Student: A glutamate on one of the target's helices sits among methionines, leucines and prolines, a charge in greasy company. The target is a DUF2249 domain-containing protein from Pseudomonadota: MPSHELDLRHLEAPEPMVRALDAANRLAPGGAVAIVAPRLPRPLLMELAHMGFDAEPEEAQADGSVRVVIRRPDDAETAA

The starting binder is a nanobody, numbered sequentially along its chain: QVQLVESGGGLVQAGDSLRVSCAGSGFKFRYYFMGWFRQAPGKEREFVASIGIVGSTDYADSVRGRFTISRDNAESMMYLQMNSLKPEDTAVYYCAAIEPDSGLDIWEYDPDYWGQGTQVTVSS

The two are predicted to dock like this:
Amino acid sequence: MPSHELDLRHLEAPEPMVRALDAANRLAPGGAVAIVAPRLPRPLLMELAHMGFDAEPEEAQADGSVRVVIRRPDDAETAA
Amino acid sequence: QVQLVESGGGLVQAGDSLRVSCAGSGFKFRYYFMGWFRQAPGKEREFVASIGIVGSTDYADSVRGRFTISRDNAESMMYLQMNSLKPEDTAVYYCAAIEPDSGLDIWEYDPDYWGQGTQVTVSS
Repeated sequence: MPSHELDLRHLEAPEPMVRALDAANRLAPGGAVAIVAPRLPRPLLMELAHMGFDAEPEEAQADGSVRVVIRRPDDAETAA
Repeated sequence: QVQLVESGGGLVQAGDSLRVSCAGSGFKFRYYFMGWFRQAPGKEREFVASIGIVGSTDYADSVRGRFTISRDNAESMMYLQMNSLKPEDTAVYYCAAIEPDSGLDIWEYDPDYWGQGTQVTVSS
């Protein structure tokens, strides 16, 4: 599990998307980061998939928020 | 002032290709999802294609495989390459921009900005 998470629920557009993508781009190969979005962030998931990242949304919380674990795969020679 | 300006429309024959362009200004273009919509006479405006800020794409089934959306953030331009055009593609084509909401499907809501449209006419 990632040791920290990035709470995106109190930010105005486009900051949630921009910060999530920035956090993903900073991951080392094999690294992970969690984010919390105010609801299932389908546009973000599409962008992450395009970048080759794994993004695993958890079940929605009671307030509708969704935690997503973003994982950068290892380099081309390795699978995680 | 935010502006989206389409260009490149025209009259072509079925089977031809055409490229339409959208120039964005007055906003941080690179941070917007961009899309193309079209409206044929007597019909409602319909989704054609979209491109995300890192380049993810989506297409309406009616154009998939024939149309290619692209963007150039350095020049604040978006493009739609339309190949194998059919008379059914005749429409006014609109550029659209929307700030991504982290929790919503962006095209279920009205875009933040629209262009004026460019006419594409495909004769049989």

How do they meet?

Tutor: That glutamate, the target's E47, takes hydrogen bonds from the binder's I53, V54 and S56 in CDR2. CDR1 rests on the target's P14, M17, V18, P43 and E47, while CDR3 runs from its A13 to R39. Every structure and outcome here comes from a prediction model, with no binding measured. Each design is compared with the parent, the best so far.

Student: The binder's S56 hydrogen-bonds to the target's E47 and lies against H50, while G103 grazes the target's R39 to P41. What does S56G/G103A do to predicted binding?

Tutor: It weakens it, and the parent stays. No reliable pose emerges. Losing the serine hydroxyl may cost a bond to E47, but the two edits can't be separated.

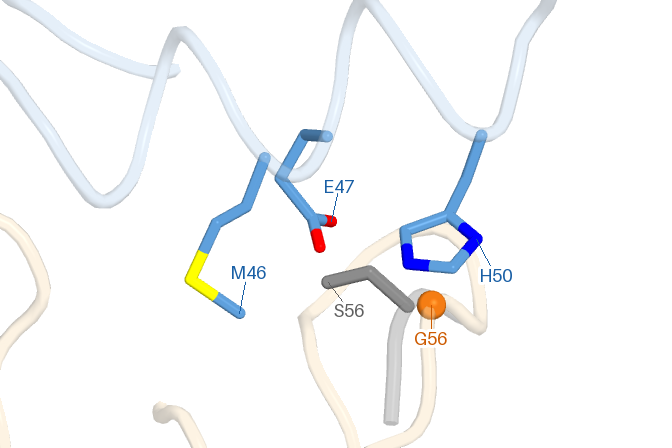
S56G beside the target's M46, E47 and H50, with the old side chain gray, the new one orange and target residues blue. Only one of the repeated predictions is pictured each time, with dashes for its possible hydrogen bonds; a bond that most other predictions lack is treated as absent in the text.

Student: In CDR3, S102 touches only the target's P16. Does S102F make this a better binder in the model?

Tutor: Yes, and it becomes the parent. The ring contacts the target's L8, P16, M17, A37, P38, P41 and L44, although the binder's L104 leaves R39. It probably fills a hydrophobic pocket that serine leaves empty.

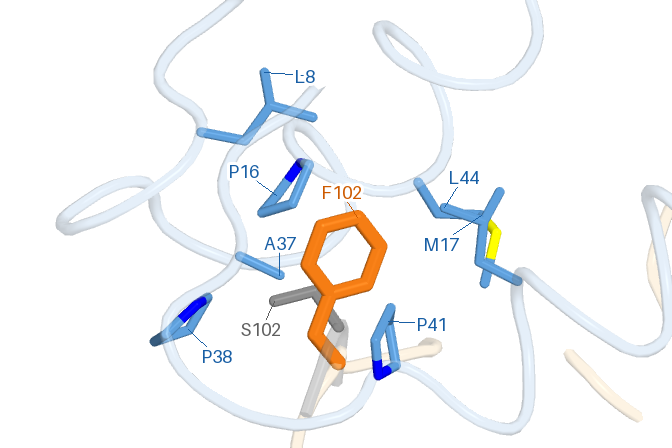
S102F with the target's L8, P16, M17, A37, P38, P41 and L44.

Student: F102 sits in that pocket, and G103 just brushes the target's R39. Assume F102S/G103F is introduced. Is binding predicted to drop?

Tutor: Yes, so we keep the parent. F103 reaches the target's P16, A37, P38, R39 and P41, but not L8 or L44, and the binder's S56 loses its backbone bond to E47. A ring one position along seems a poor substitute.

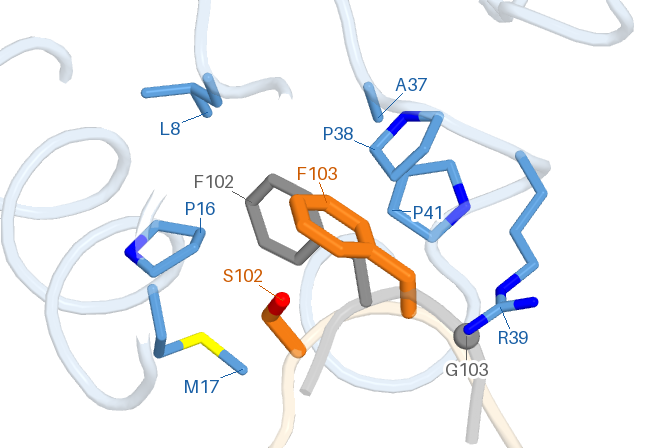
F102S/G103F with the target's L8, P16, M17, A37, P38, R39 and P41.

Student: F33 in CDR1 rests on the target's M17, P43 and E47. Might F33L be expected to bind more poorly?

Tutor: Yes, far more poorly, and it is dropped. The model cannot place the binder with confidence. Leucine is hydrophobic too, so the ring's size and flat face probably matter.

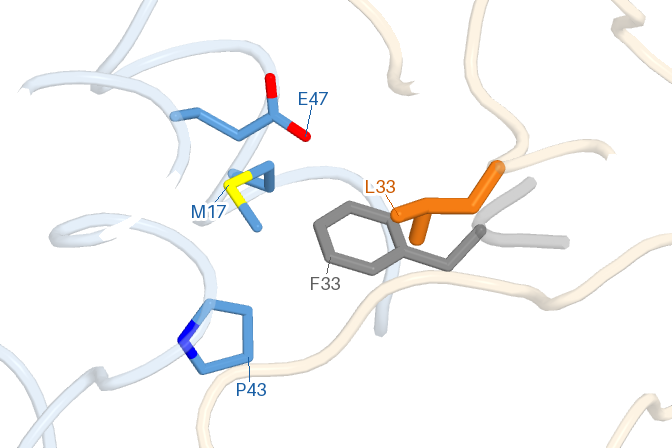
F33L with the target's M17, P43 and E47.

Student: Suppose someone swaps in G103L alone, where glycine skims the target's R39. Is that a predicted upgrade?

Tutor: No, more of a wash, so the parent stands. L103 picks up the target's P38 while F102 lets go of it, and the binder's G55 gains a backbone bond to H50. It looks largely like a trade of contacts.

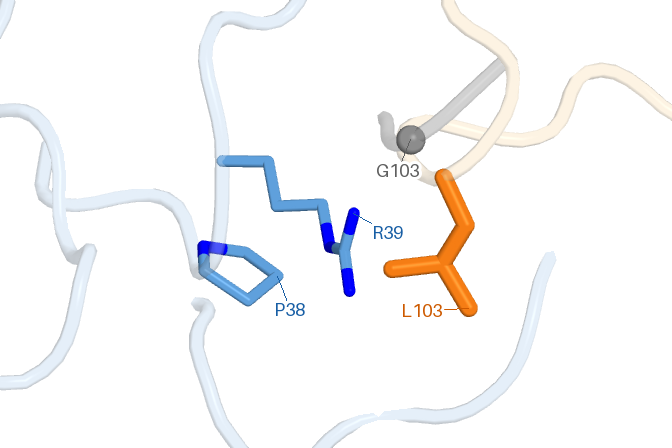
G103L with the target's P38 and R39.

Student: I98 in CDR3 has no lasting target contact, and F102 occupies the pocket. Pick the word for the predicted binding of I98V/F102S: stronger or weaker?

Tutor: Weaker, and neither edit is kept. V98 makes no steady contact either, and S102 only grazes the target's R39. Emptying the pocket is the likely cost, since serine there already trails phenylalanine; the effect of I98V is unresolved.

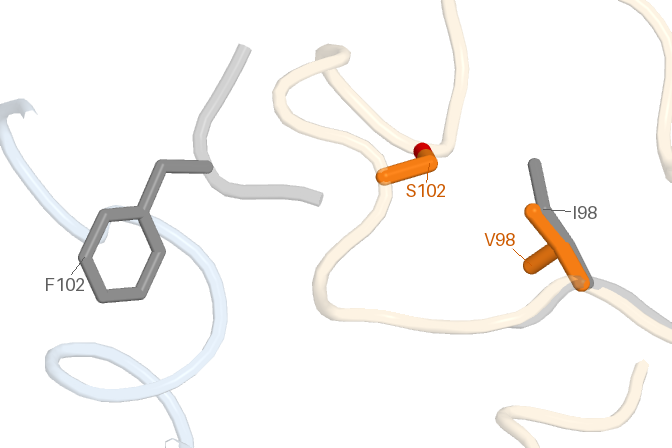
I98V/F102S, with the old binder overlaid on the new pose and no target residue near enough to draw.

Student: In the parent, S56 lies against the target's M46, E47 and H50 and hydrogen-bonds to E47. What does S56I do to modelled binding?

Tutor: It weakens it greatly, so serine stays. No trustworthy pose results. Isoleucine removes the hydroxyl and puts branched bulk beside a carboxylate. Together with the glycine design, this suggests a need for a small hydrogen-bond donor.

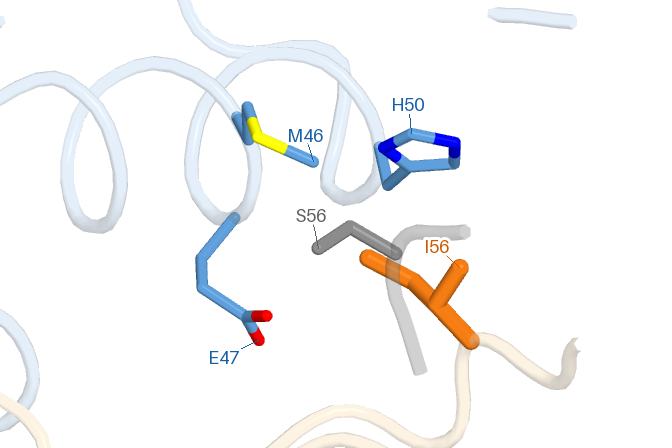
S56I with the target's M46, E47 and H50.

Student: Back to F33, lying across the target's M17, P43 and E47. Does F33V make a better binder, as predicted?

Tutor: No, a far worse one, which is discarded. Again the pose is uncertain. Valine, like leucine, presumably cannot span the two target helices as the ring does.

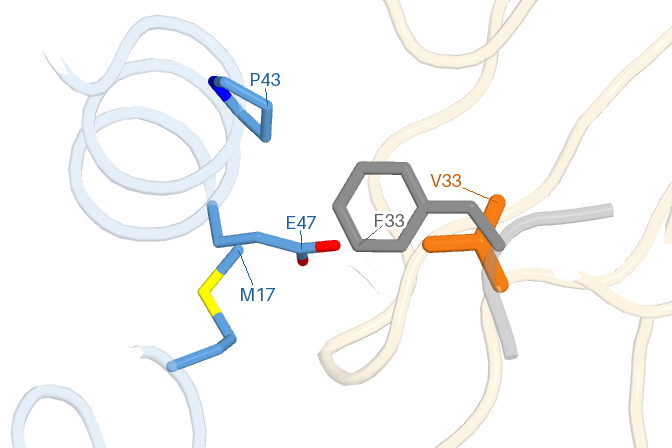
F33V with the target's M17, P43 and E47.

Student: E99 in CDR3 leans on the target's A13 and P14. Assume E99F goes in. Is binding predicted to drop?

Tutor: Yes, and glutamate is retained. F99 touches the same two residues, and the binder's G103 even gains a backbone bond to R39. The contacts don't explain the loss.

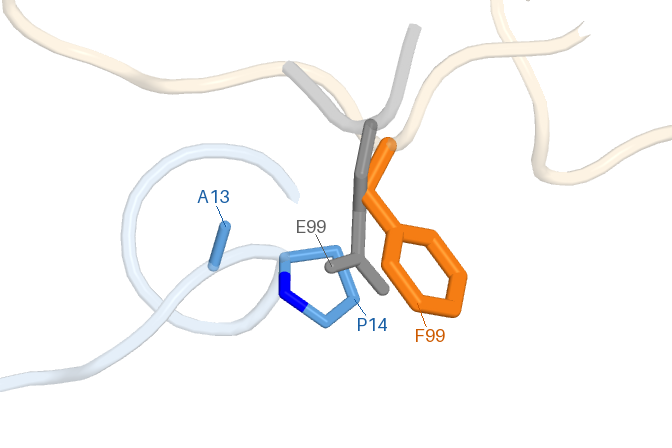
E99F with the target's A13 and P14.

Student: T57 in CDR2 only skims the target's M46. Might T57V be expected to bind more poorly?

Tutor: No, binding should be similar, and the parent is unchanged. V57 has no persistent target contact, so exchanging a hydroxyl for a methyl here probably matters little.

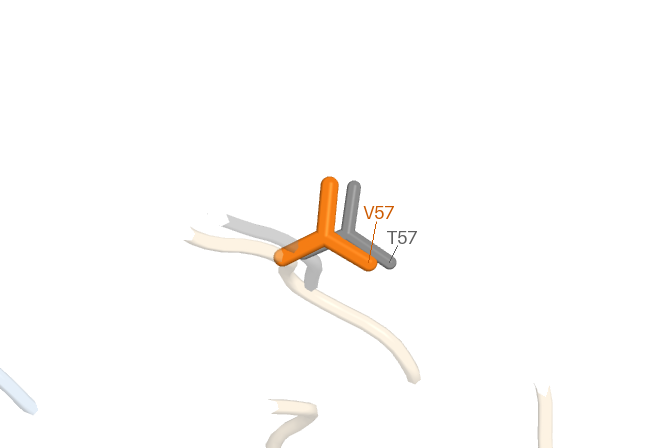
T57V, with no target residue close enough to be drawn.

Student: G52 in CDR2 grazes the target's E47, and G103 grazes its R39. Suppose someone swaps in G52R/G103V. Would the model call that an upgrade?

Tutor: No, a downgrade, and both glycines stay. Arginine could in principle pair with E47, but no dependable pose appears. It may crowd CDR2, though valine could also be responsible.

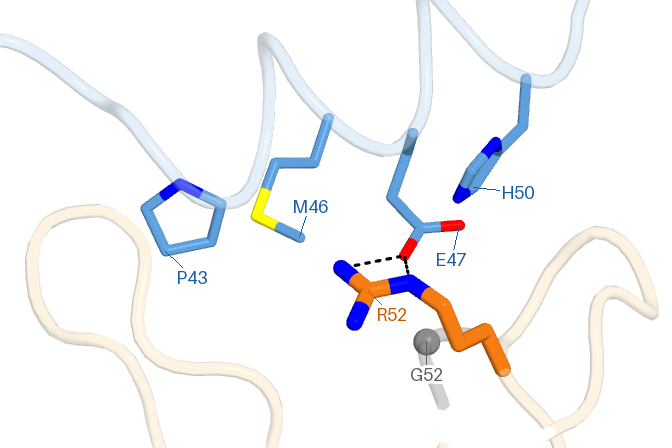
G52R with the target's P43, M46, E47 and H50.

Student: V54 makes backbone hydrogen bonds to the target's E47 and H50, and F102 fills the pocket. Is V54Y/F102I predicted to bind more strongly or more weakly?

Tutor: More weakly, so it is set aside. Y54 keeps those bonds, touches the target's L21 and M51, and hydrogen-bonds to N25. I102, however, loses L8, M17 and A37. A less well-filled pocket may outweigh the gains, but neither edit is seen alone.

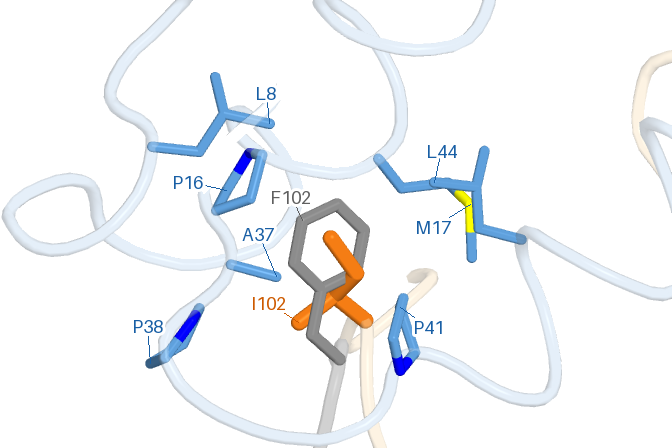
F102I with the target's L8, P16, M17, A37, P38, P41 and L44.

Student: P100 in CDR3 sits against the target's P14 and M17. What does P100A do to computed binding?

Tutor: It strengthens it greatly, giving a new parent. A100 keeps only M17, the binder's Y31 takes up P14, and F102 trades P38 for the target's I35. Removing proline's backbone constraint may let the ring settle deeper, though the contacts alone hardly explain so large a gain.

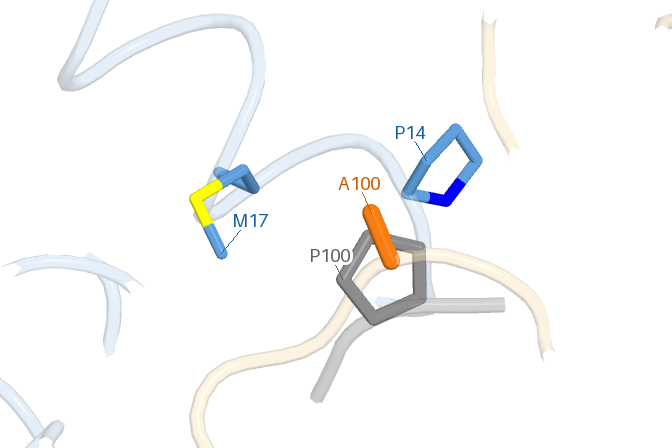
P100A with the target's P14 and M17.

Student: G103 now skims the target from R39 to P43, and L104 rests on R39. Does G103F/L104Y make a better binder in the prediction?

Tutor: Yes, and both edits carry forward. F103 lies on the target's P43 and forms a backbone-to-backbone hydrogen bond with R42. Y104 contacts L40 and R42, hydrogen-bonding to the latter, and F102 regains P38. The rings seem to extend the interface beside the filled pocket, but the credit can't be divided.

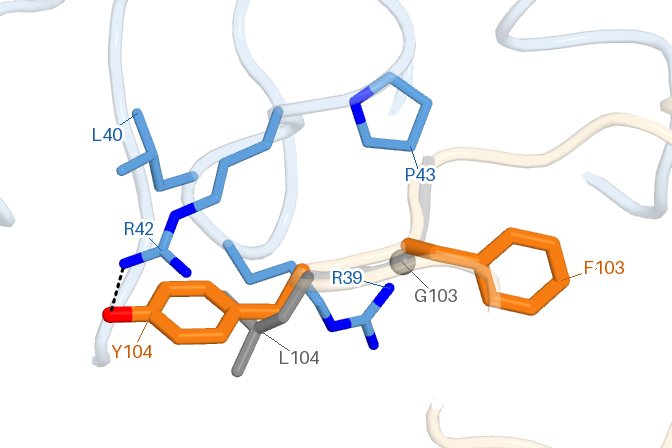
G103F/L104Y with the target's R39, L40, R42 and P43.

Student: E99 still touches the target's A13 and P14. F102's pocket now includes A20 and I35, and it has a backbone bond to R39. Assume E99D/F102S is introduced. Is binding predicted to drop?

Tutor: Yes, steeply, and the parent holds. D99 hardly reaches A13, S102 has no steady contact, and Y104 shifts from the target's L40 and R42 to R39. Losing the ring probably unseats CDR3, and the shorter acid may contribute.

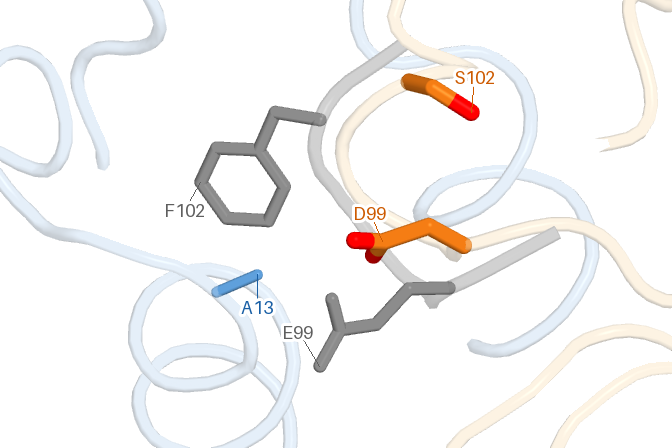
E99D/F102S near the target's A13, with the old binder overlaid on the new pose.

Student: G52 still only brushes the target's E47. Might G52K be expected to bind more poorly?

Tutor: Yes, poorer binding is expected, so glycine remains. K52 presses against the target's P43 and E47 without forming a salt bridge. The binder's D58, E99 and D101 lose contacts, while V54 and F103 gain some. As may be true of arginine, a long side chain seems to disturb the fit.

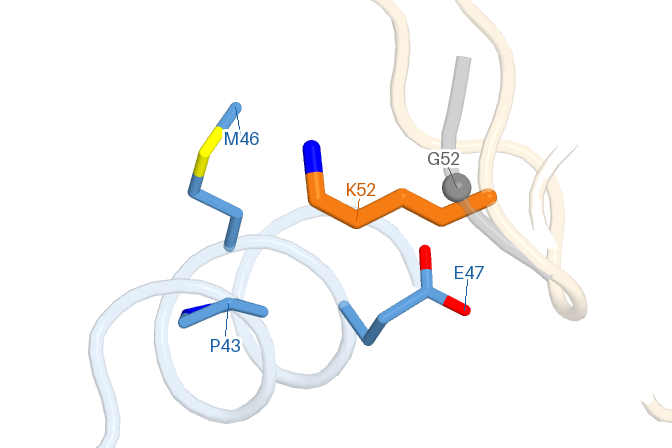
G52K with the target's P43, M46 and E47.

Student: F102 lines the pocket from the target's L8 to L44. Suppose someone swaps in F102L. Is that a predicted upgrade?

Tutor: No, a large downgrade, and it isn't kept. Leucine holds the target's L8, P16, M17, P41 and L44 but loses A20, I35, A37, P38 and the bond to R39. The binder's F103 also loses its bond to R42. Hydrophobicity alone appears insufficient without the ring's reach and shape.

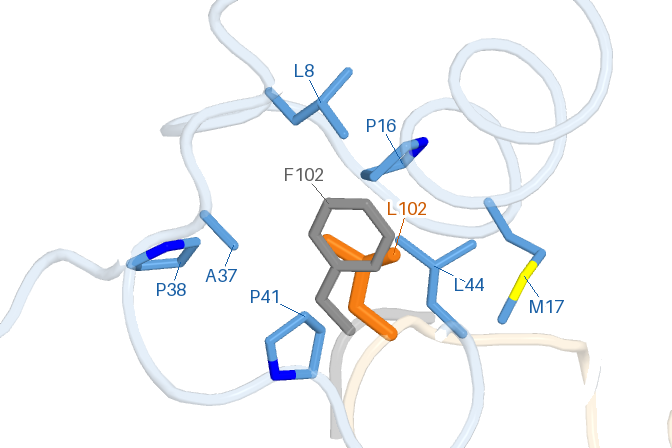
F102L with the target's L8, P16, M17, A37, P38, P41 and L44.

Student: Which design comes out best overall?

Tutor: The one carrying P100A/S102F/G103F/L104Y, predicted to bind far better than the start, with a confidently modelled interface: QVQLVESGGGLVQAGDSLRVSCAGSGFKFRYYFMGWFRQAPGKEREFVASIGIVGSTDYADSVRGRFTISRDNAESMMYLQMNSLKPEDTAVYYCAAIEADFFYDIWEYDPDYWGQGTQVTVSS

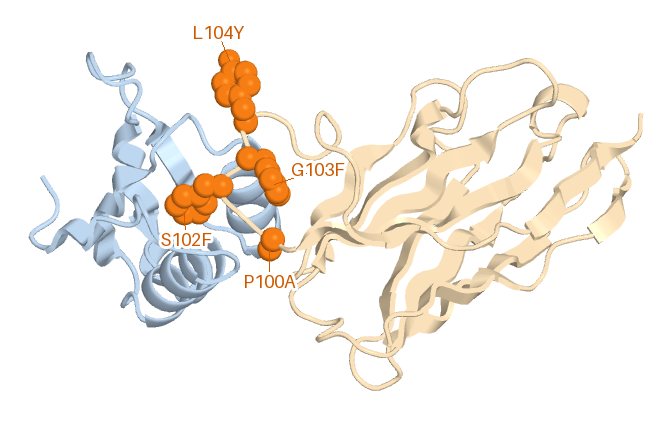
The final complex, with the target pale blue, the binder pale orange and side chains that differ from the start as orange spheres.

Student: So what does this target want from a binder?

Tutor: The predictions favor phenylalanine at binder position 102, filling the hydrophobic pocket around the target's L8, P16, M17, I35 and L44. They favor another at 33, across M17, P43 and E47. The target's E47 is best served by the CDR2 backbone and a small hydroxyl at 56, with glycine left at 52. In CDR3, alanine is preferred to proline at 100, glutamate holds its place at 99, and phenylalanine at 103 with tyrosine at 104 works as a pair along the target's L40, R42 and P43.

They argue against smaller side chains at 33 or 102, hydrophobic bulk at 56, a ring at 99, and long positive side chains at 52, however inviting the nearby glutamate looks.